The target is FliT, the flagella biosynthesis chaperone for FliD, from unclassified Shewanella; the binder is a nanobody, and each chain is numbered sequentially as shown.

Target sequence: MTSQQSALAQVNQDVAATLAALANTPSEDVNSDDLVSKLQELSLQRQNILDVLLADETLTDVSFWQEQWQLTQTFSQGAIEARDHRQSLLHAGRQTTRHINMYQSIDDNR

Starting nanobody, the first working design: DVQLQESGGGLVQAGGSLRLSCAASGSISNFLAMGWWRQAPGKEREFVARITGGGTTYLADSVKGRFTISIDSAENTLALQMNRLKPEDTAVYYCFALAENEYWGQGTQVTVSS

The two are predicted to dock like this:
């Protein structure tokens, strides 16, 4: 396992733990804002590591990439659910468009 | 399940340009990477260009500065702009996507005449 693969494994664990913590923390809790910021930082870090590994043409292990794809789906769904839950509590009944990771933001990155 | 369809291949004079497109029949949301590979007769398939889900692009040294890879998310298509084409660029060009599986298109022929 290369150093980048080890870093990816660690970031994956940290994302999963942060999403779990968000699921158990009410949005009005002061820790909720810290957890959202941590999730955003970890998601960016994870994408940077994936970009490096995807540039490595020798890394052709299908099961490794299938695992990373599945984790990306799981993390994206968890992040959407965490954001929707928080918006529901703060904005009573208003449902915004679905959120996706770094390609879309609440700030409308036009 | 994703199906990939290439278009834009053909015959072009050396020094000319072509734009290849790859339309995906299913959603390409959260793909890890998409790209282009090519295979000339009697040779192994070789990497040409890749774009990651994060938007980072990577090009083979032989095409760097001449080819540009991009995604049109509104059209759900991958593009390869090929400029200053050389006879050695002659090959079948395959669209590739990495998601839950590896997906390949059927290929489109590019022929560059001198």
């Amino acid at each position: 396992m290369t150093s980048q693969q080890s870093a990816l494994a660690q970031v994956n664990q940290d994302v999963a733990a942060t999403l779990a913590a968000l699921a158990n923390t009410p949005s009005e809790d002061v820790n909720s804002d810290d957890l959202v910021s941590k999730l955003q930082e970890l998601s960016l870090q994870r994408q940077n590591i994936l970009d490096v590994l995807l540039a490595d043409e020798t890394l052709t292990d299908v099961s490794f990439w299938q695992e990373q794809w599945q984790l990306t789906q799981t993390f994206s769904q968890g992040a959407i659910e965490a954001r929707d839950h928080r918006q529901s509590l703060l904005h009573a009944g208003r449902q915004t468009t679905r959120h996706i990771n770094m390609y879309q933001s609440i700030d409308d990155n036009r | 399940d994703v199906q990939l369809q290439e278009s834009g291949g053909g015959l072009v004079q050396a020094g000319g340009s072509l734009r290849l497109s790859c339309a995906a029949s299913g959603s390409i949301s959260n793909f890890l990477a998409m790209g282009w590979w090519r295979q000339a007769p009697g040779k192994e398939r070789e990497f040409v260009a890749r774009i990651t889900g994060g938007g980072t692009t990577y090009l083979a040294d032989s095409v760097k500065g001449r080819f540009t890879i991009s995604i049109d998310s509104a059209e759900n298509t991958l593009a390869l702009q090929m400029n200053r084409l050389k006879p050695e660029d002659t090959a079948v060009y395959y669209c590739f996507a990495l998601a839950e599986n590896e997906y390949w298109g059927q290929g489109t022929q590019v022929t560059v005449s001198s």

The structures are computed, and the binding outcomes reflect predicted interface quality; neither has any experimental backing.

## Design 1: two CDR3 positions

The entry for L98->N + E100->D lists its predicted effect on binding as unfavorable, so the working design stays as it is. In CDR3, the binder's L98 lies against target W65, while E100 makes a backbone hydrogen bond to target Q66 and packs against target W69. N98 only grazes target L54 and W65. D100 stays against W69 but loses the bond to Q66. Polar asparagine probably suits the greasy tryptophan less well than leucine does, though the two replacements are not separated.

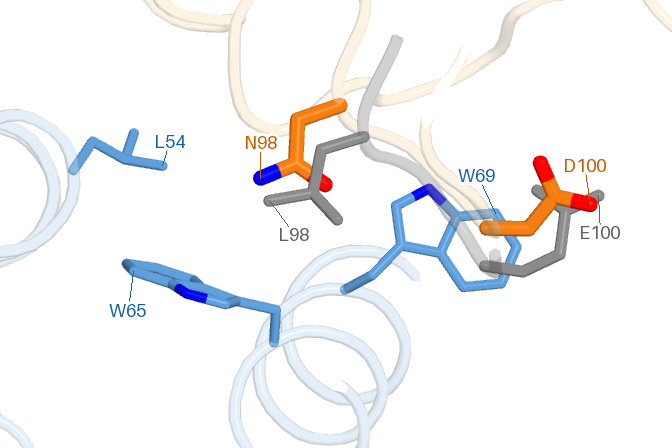
L98->N and E100->D near target L54, W65 and W69, with old side chains gray, new ones orange and target residues blue. Dashes in these pictures mark polar contacts in a single prediction; the discussion ignores those that don't recur across predictions.

## Design 2: CDR2 and CDR3 together

The predicted binding call for Y58->F + L98->F against the target is a loss, and neither replacement is kept. F58, in CDR2, settles against target A55, which Y58 hardly reaches. F98 covers target L54 as well as W65. Yet the whole pose shifts: the binder's N30 loses its hydrogen bond to target Q73, and A33 loses its packing on L54. The larger ring at 98 may demand room that leucine does not, but the pairing leaves this uncertain.

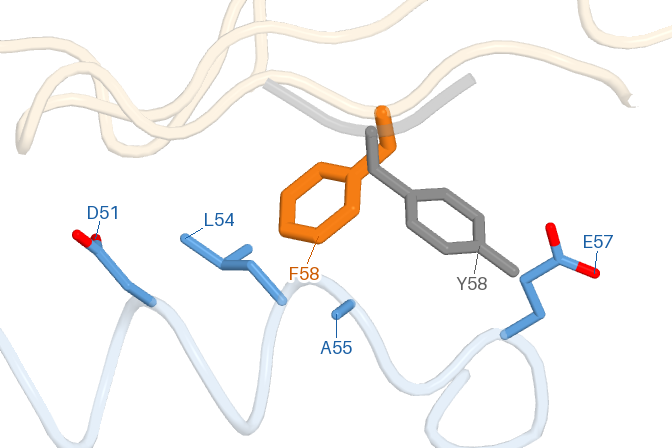
Y58->F beside target D51, L54, A55 and E57.

## Design 3: the end of CDR3

In our computational screen, E102->R is predicted to weaken binding relative to the working design, which remains unchanged. E102 sits late in CDR3 and has no lasting contact with the target. With R102, the model finds no reliable placement for the binder. The replacement reverses a charge, but the contacts do not show why that matters.

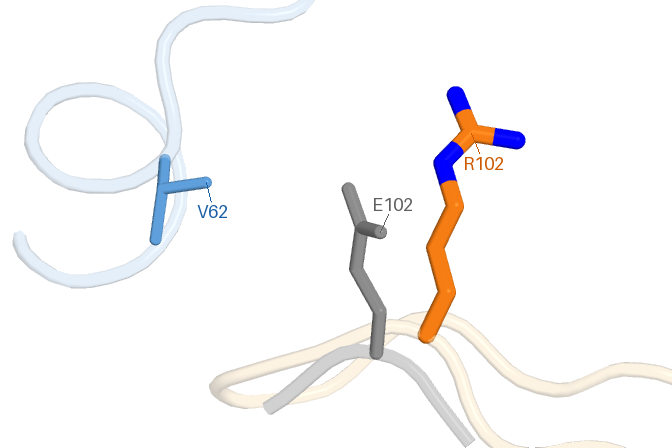
E102->R, drawn with target V62.

## Design 4: CDR1 and CDR3 together

Entry for the A33->G + E100->R variant of this binder. Predicted verdict: a severely impaired binder, and the working design stands. A33, in CDR1, packs against target L54; E100 contributes its backbone bond to target Q66 and its packing on target W69. The variant has no trustworthy pose, so its new contacts cannot be read. Glycine offers less greasy surface to L54 and arginine reverses the charge at 100; either change could contribute.

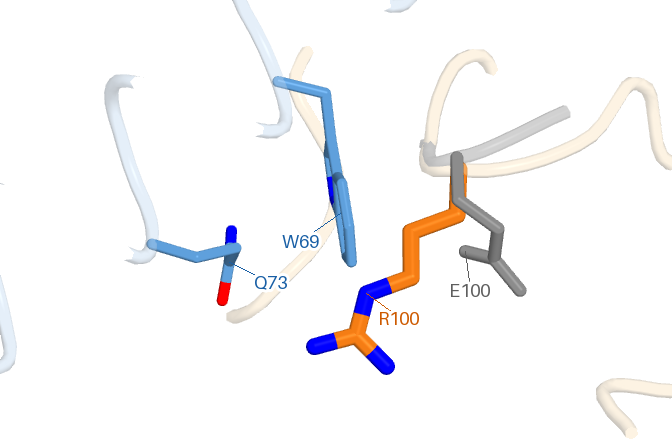
E100->R near target W69 and Q73, with the variant laid onto the earlier design's pose.

## Design 5: two CDR2 glycines

For G53->S + G55->Y, the predicted binding outlook is likely positive, and both replacements join the working design. In CDR2, G53 scarcely meets target Q47, whereas S53 forms a hydrogen bond to it. Y55, like G55 before it, has no steady target contact. The binder's N30 gives up both its hydrogen bond to target Q73 and its packing there. Serine's polar side chain is a plausible source of the gain, but the contribution of Y55 is unresolved.

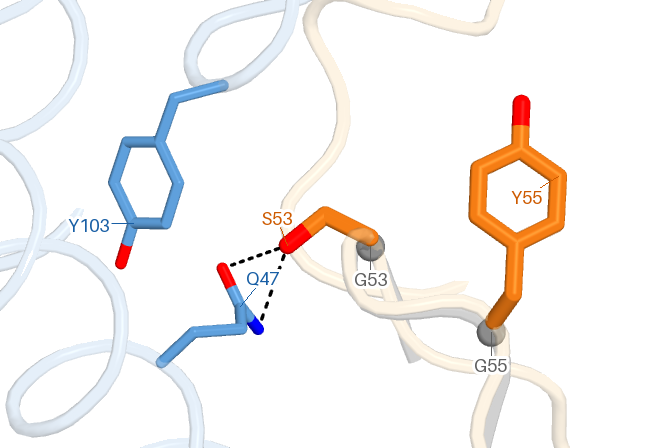
G53->S and G55->Y, with target Q47 and Y103.

## Design 6: CDR1 and CDR2 together

The entry for L32->S + R50->S lists its predicted effect on binding as strongly unfavorable, so the working design is retained. L32, in CDR1, packs against target W65 and W69. R50, in CDR2, bonds through its side chain to the backbone of target L54 and forms a salt bridge with target E57. In the variant the binder sits differently: S32 lies against target D84, and S50 bonds to target H85. Small, polar serine probably cannot replace leucine's greasy surface or arginine's charge.

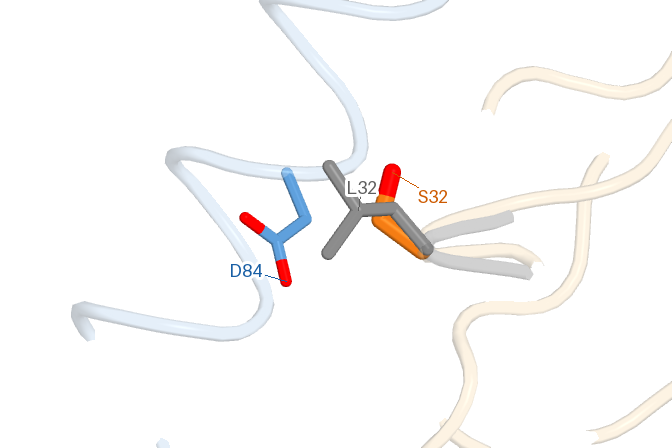
L32->S near target D84, with the old binder laid onto the new pose.

## Design 7: position 100 alone

The predicted binding call for E100->V against the target is a large loss, and the working design does not change. Here the CDR3 replacement is tested by itself. E100 packs against target W69 and makes a backbone hydrogen bond to target Q66; with V100, no dependable pose emerges. Valine removes the negative charge, which may matter, but the listed contacts show no partner for that charge.

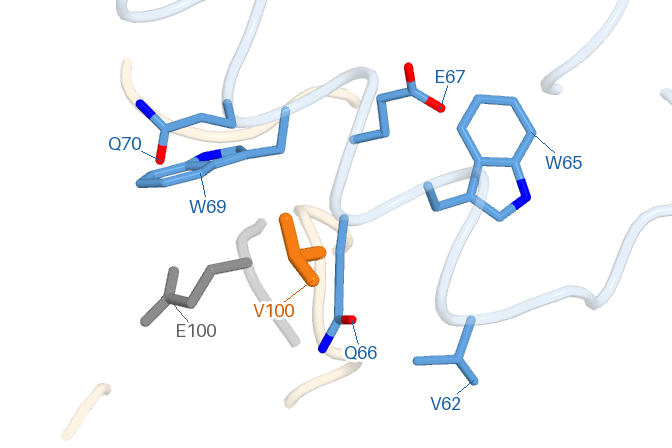
E100->V near target V62, W65, Q66, E67, W69 and Q70, with the variant laid onto the earlier design's pose.

## Design 8: positions 30 and 54

In our computational screen, N30->D + G54->S is predicted to weaken binding sharply, leaving the working design in place. In CDR1, N30 now makes a backbone hydrogen bond to target W69, and D30 keeps it. In CDR2, G54 lightly touches target Q47 and D51; S54 packs on Q47 and bonds to D51. Meanwhile, the binder's T56 loses its packing on D51. These contacts do not account for so large a predicted drop.

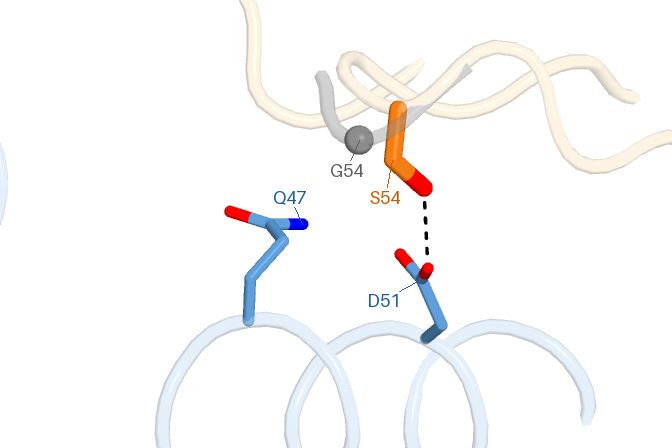
G54->S beside target Q47 and D51.

## Design 9: positions 50 and 53

Entry for the R50->K + S53->D variant of this binder. Predicted verdict: an impaired binder, so neither CDR2 replacement is carried forward. K50 preserves both of R50's interactions, the hydrogen bond to the backbone of target L54 and the salt bridge with target E57. D53 also keeps S53's bond to target Q47, but brings a negative charge close to target D51. Repulsion between those like charges is a likely contributor.

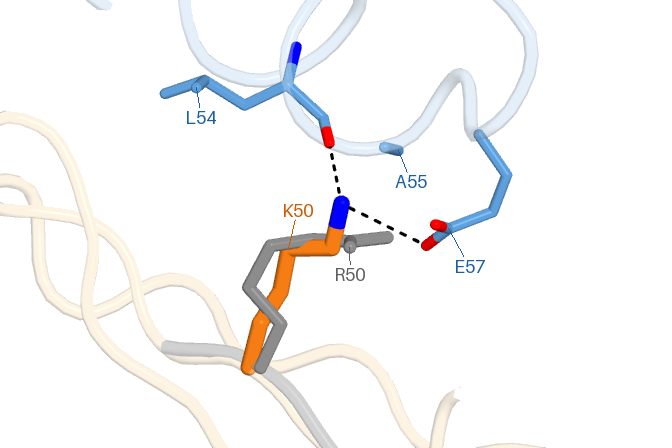
R50->K beside target L54, A55 and E57.

## Design 10: positions 52 and 58

For T52->R + Y58->P, the predicted binding outlook is strongly negative, and the working design holds. In CDR2, T52 bonds to target D51 and packs on D51 and L54. Y58 bonds to the backbone of D51 and packs on target A55. No credible pose remains after the replacements. Arginine's charge is opposite to that of D51, but its much greater size may not suit threonine's place; proline's part cannot be separated.

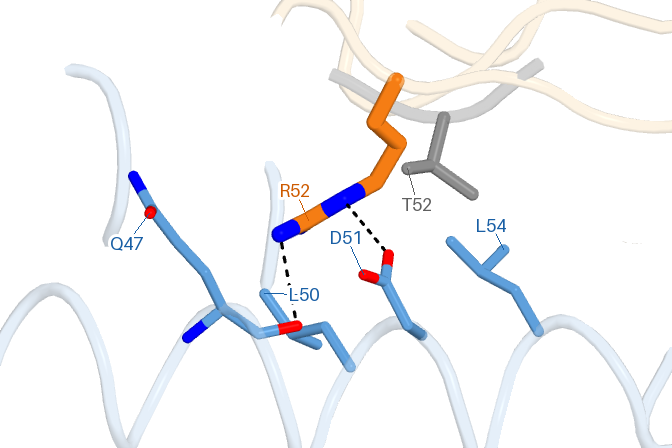
T52->R, with target Q47, L50, D51 and L54.

## Design 11: positions 30 and 99

The entry for N30->Q + A99->G lists its predicted effect on binding as favorable, and both replacements are carried forward. In CDR1, N30's backbone bonds to target W69; Q30's backbone bonds to both W69 and target Q73. In CDR3, A99 packs against W69, while G99 only brushes it. The added backbone bond may outweigh the lost packing, but the replacements arrive together and cannot be credited separately.

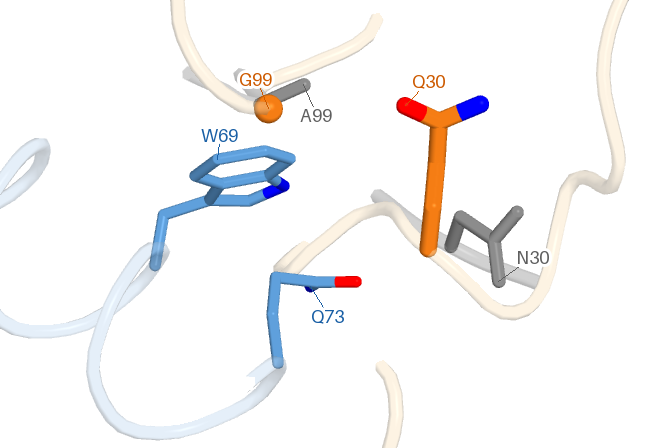
N30->Q and A99->G near target W69 and Q73.

## Design 12: position 58 alone

The predicted binding call for Y58->N against the target is a gain, so N58 enters the working design. In CDR2, Y58 bonds to the backbone of target D51 and packs on target A55. N58 loses that bond and just skims A55. The predicted improvement thus comes with fewer direct contacts, and the contact record does not explain it.

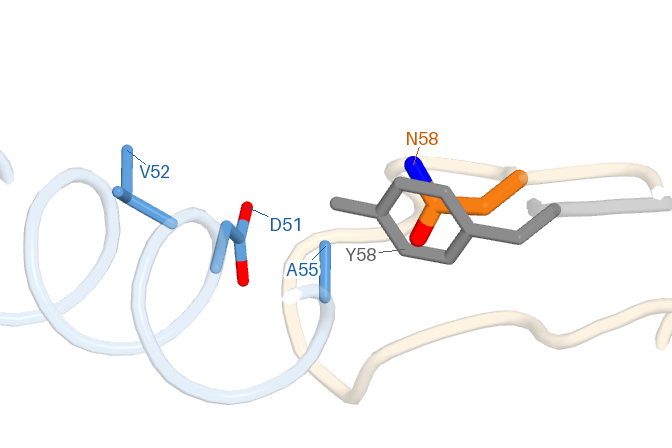
Y58->N beside target D51, V52 and A55.

## Design 13: positions 53 and 98

In our computational screen, S53->T + L98->F is predicted to weaken binding greatly, and the working design is unchanged. T53, in CDR2, loses the hydrogen bond to target Q47 and hardly touches it. F98, in CDR3, spreads over target L54 and W65, but the pose moves. The binder's L32 loses packing on target Q68, and its A33 and R50 lose packing on L54. The bulk of phenylalanine may again be costly, though T53 could share the blame.

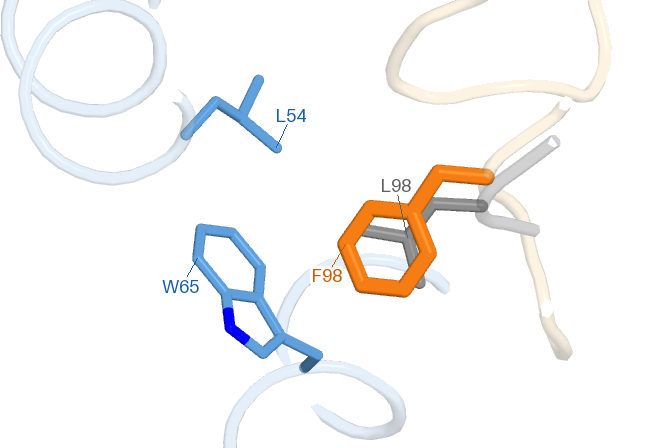
L98->F against target L54 and W65.

## Design 14: positions 50 and 54

Entry for the R50->W + G54->Y variant of this binder. Predicted verdict: a severely impaired binder, with the working design kept. In CDR2, R50 now packs on target L54 and bonds to its backbone, while G54 makes light contact with target Q47 and D51. The variant yields no pose worth trusting. Two large aromatic side chains probably crowd this part of the interface, but their effects are not isolated.

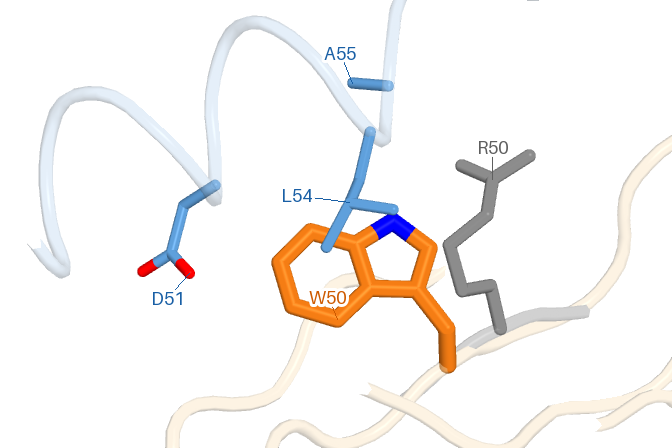
R50->W near target D51, L54 and A55.

## Design 15: position 54 alone

For G54->N, the predicted binding outlook is likely negative, and G54 remains in the working design. This CDR2 glycine only brushes target Q47 and D51, whereas N54 packs on Q47. The extra contact does not bring a predicted benefit. The added side chain may simply be too large for this position.

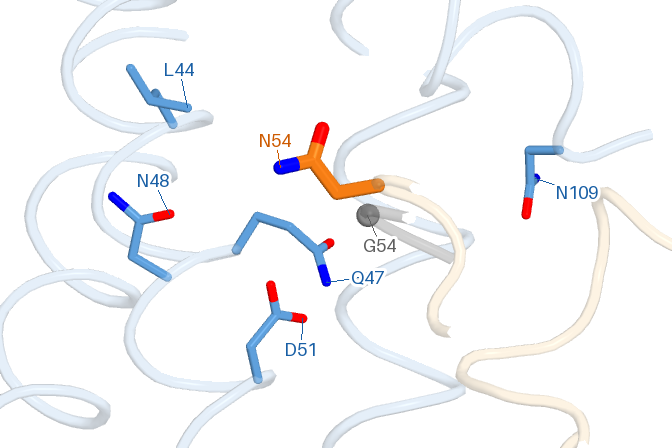
G54->N, with target L44, Q47, N48, D51 and N109.

## Design 16: positions 29 and 53

The entry for S29->L + S53->G lists its predicted effect on binding as strongly unfavorable, so both serines stay. S29, in CDR1, has no steady target contact. S53, in CDR2, bonds to target Q47. The variant lacks a reliable pose. Glycine has no side chain with which to make S53's bond, a plausible part of the loss, but L29 changes at the same time.

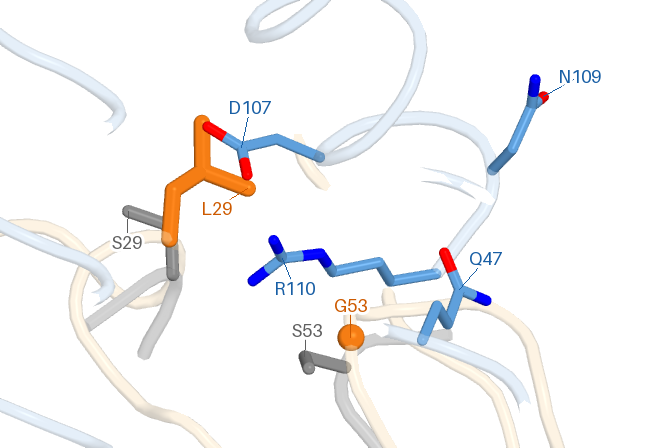
S53->G and S29->L, with target Q47, D107, N109 and R110.

## Design 17: position 29 alone

The predicted binding call for S29->T against the target is no change, and the working design keeps S29. Neither side chain holds a steady contact with the target from this place in CDR1. Threonine is also small and polar like serine, which fits the neutral prediction.

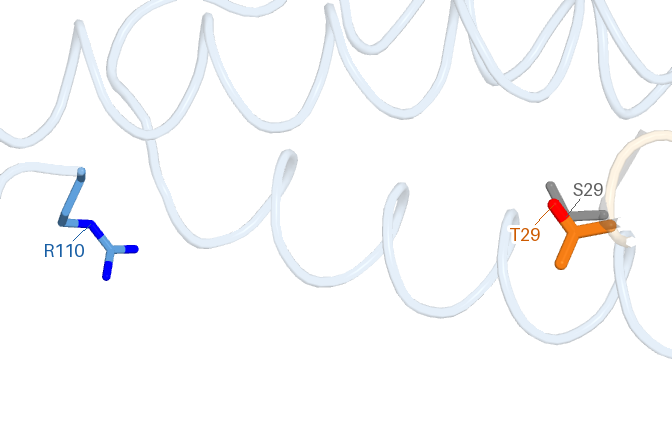
S29->T, drawn with target R110.

## Design 18: positions 58 and 100

In our computational screen, N58->Y + E100->R is predicted to weaken binding, and neither replacement is adopted. N58 barely meets target A55; Y58, the starting residue, now finds no steady contact at all. In CDR3, R100 keeps both the backbone bond to target Q66 and the packing on target W69. The contacts therefore explain little, and the pair does not show which replacement does the harm.

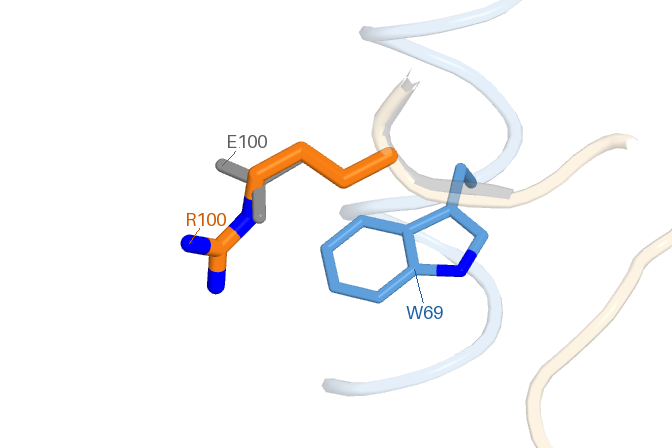
E100->R beside target W69.

## Design 19: position 52 alone

Entry for the T52->P variant of this binder. Predicted verdict: a severely impaired binder, and T52 is retained. In CDR2, P52 still packs on target D51 but loses T52's hydrogen bond to D51 and its packing on target L54. The binder's neighboring T56 also loses its bond to D51 and its packing there. Proline's side chain cannot make a hydrogen bond, which probably accounts for part of the drop.

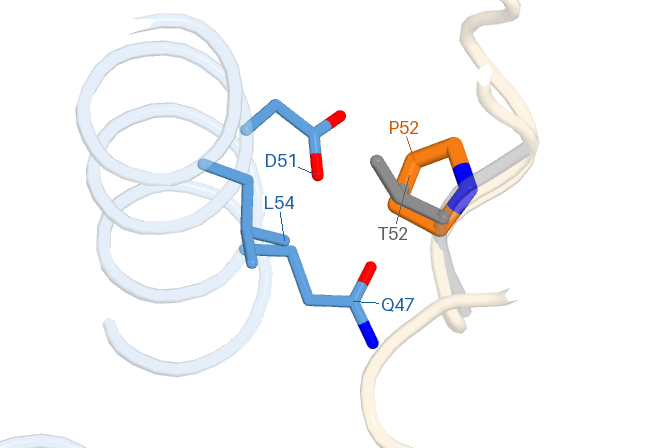
T52->P near target Q47, D51 and L54.

## The final design

The overall best is the working design reached with Y58->N. It carries N30->Q, G53->S, G55->Y, Y58->N and A99->G, and is predicted to bind far better than the start.

Final nanobody: DVQLQESGGGLVQAGGSLRLSCAASGSISQFLAMGWWRQAPGKEREFVARITSGYTTNLADSVKGRFTISIDSAENTLALQMNRLKPEDTAVYYCFALGENEYWGQGTQVTVSS

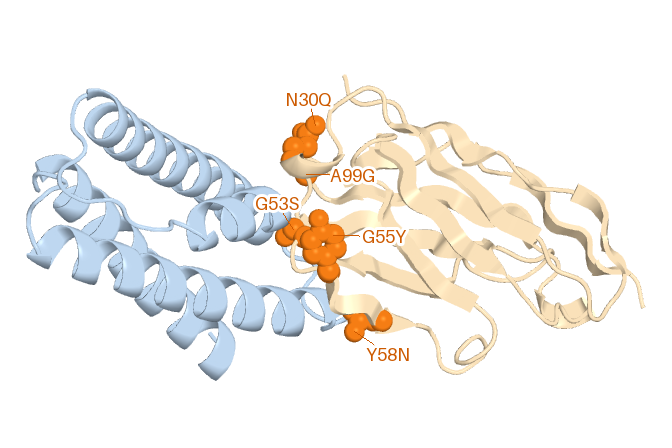
The whole final complex, with the target pale blue, the binder pale orange and the side chains that differ from the start as orange spheres.

## What this target wants from a binder

The predictions favor a greasy core framed by precise polar contacts. Binder L32 and L98 cover target W65, with L32 also reaching W69, while A33 packs on target L54. Leucine is the best residue tried at 98: asparagine and phenylalanine both fare worse, though always alongside another replacement. The evidence for L32 and A33 also comes only from pairs.

In CDR2, T52 is the clearest anchor. It meets target D51 and L54, and proline alone is predicted to be very damaging. R50 holds the backbone of L54, and every paired replacement there does worse. At 53, serine's bond to target Q47 looks useful, while aspartate, threonine and glycine do worse in pairs. Position 54 favors glycine: asparagine alone does worse, even with more contact. N58 beats tyrosine when tested alone, for reasons the contacts do not reveal.

In CDR3, E100 is best kept; valine alone is predicted to be very harmful. E102 also resists reversal to arginine, despite touching nothing steadily. Q30 and G99 are favored only as a pair, and Y55 only alongside S53. Position 29 tolerates serine or threonine.

What to avoid, on these predictions, is bulk at 54 and probably at 98, negative charge near D51, and proline at 52. More contact is not by itself a better design.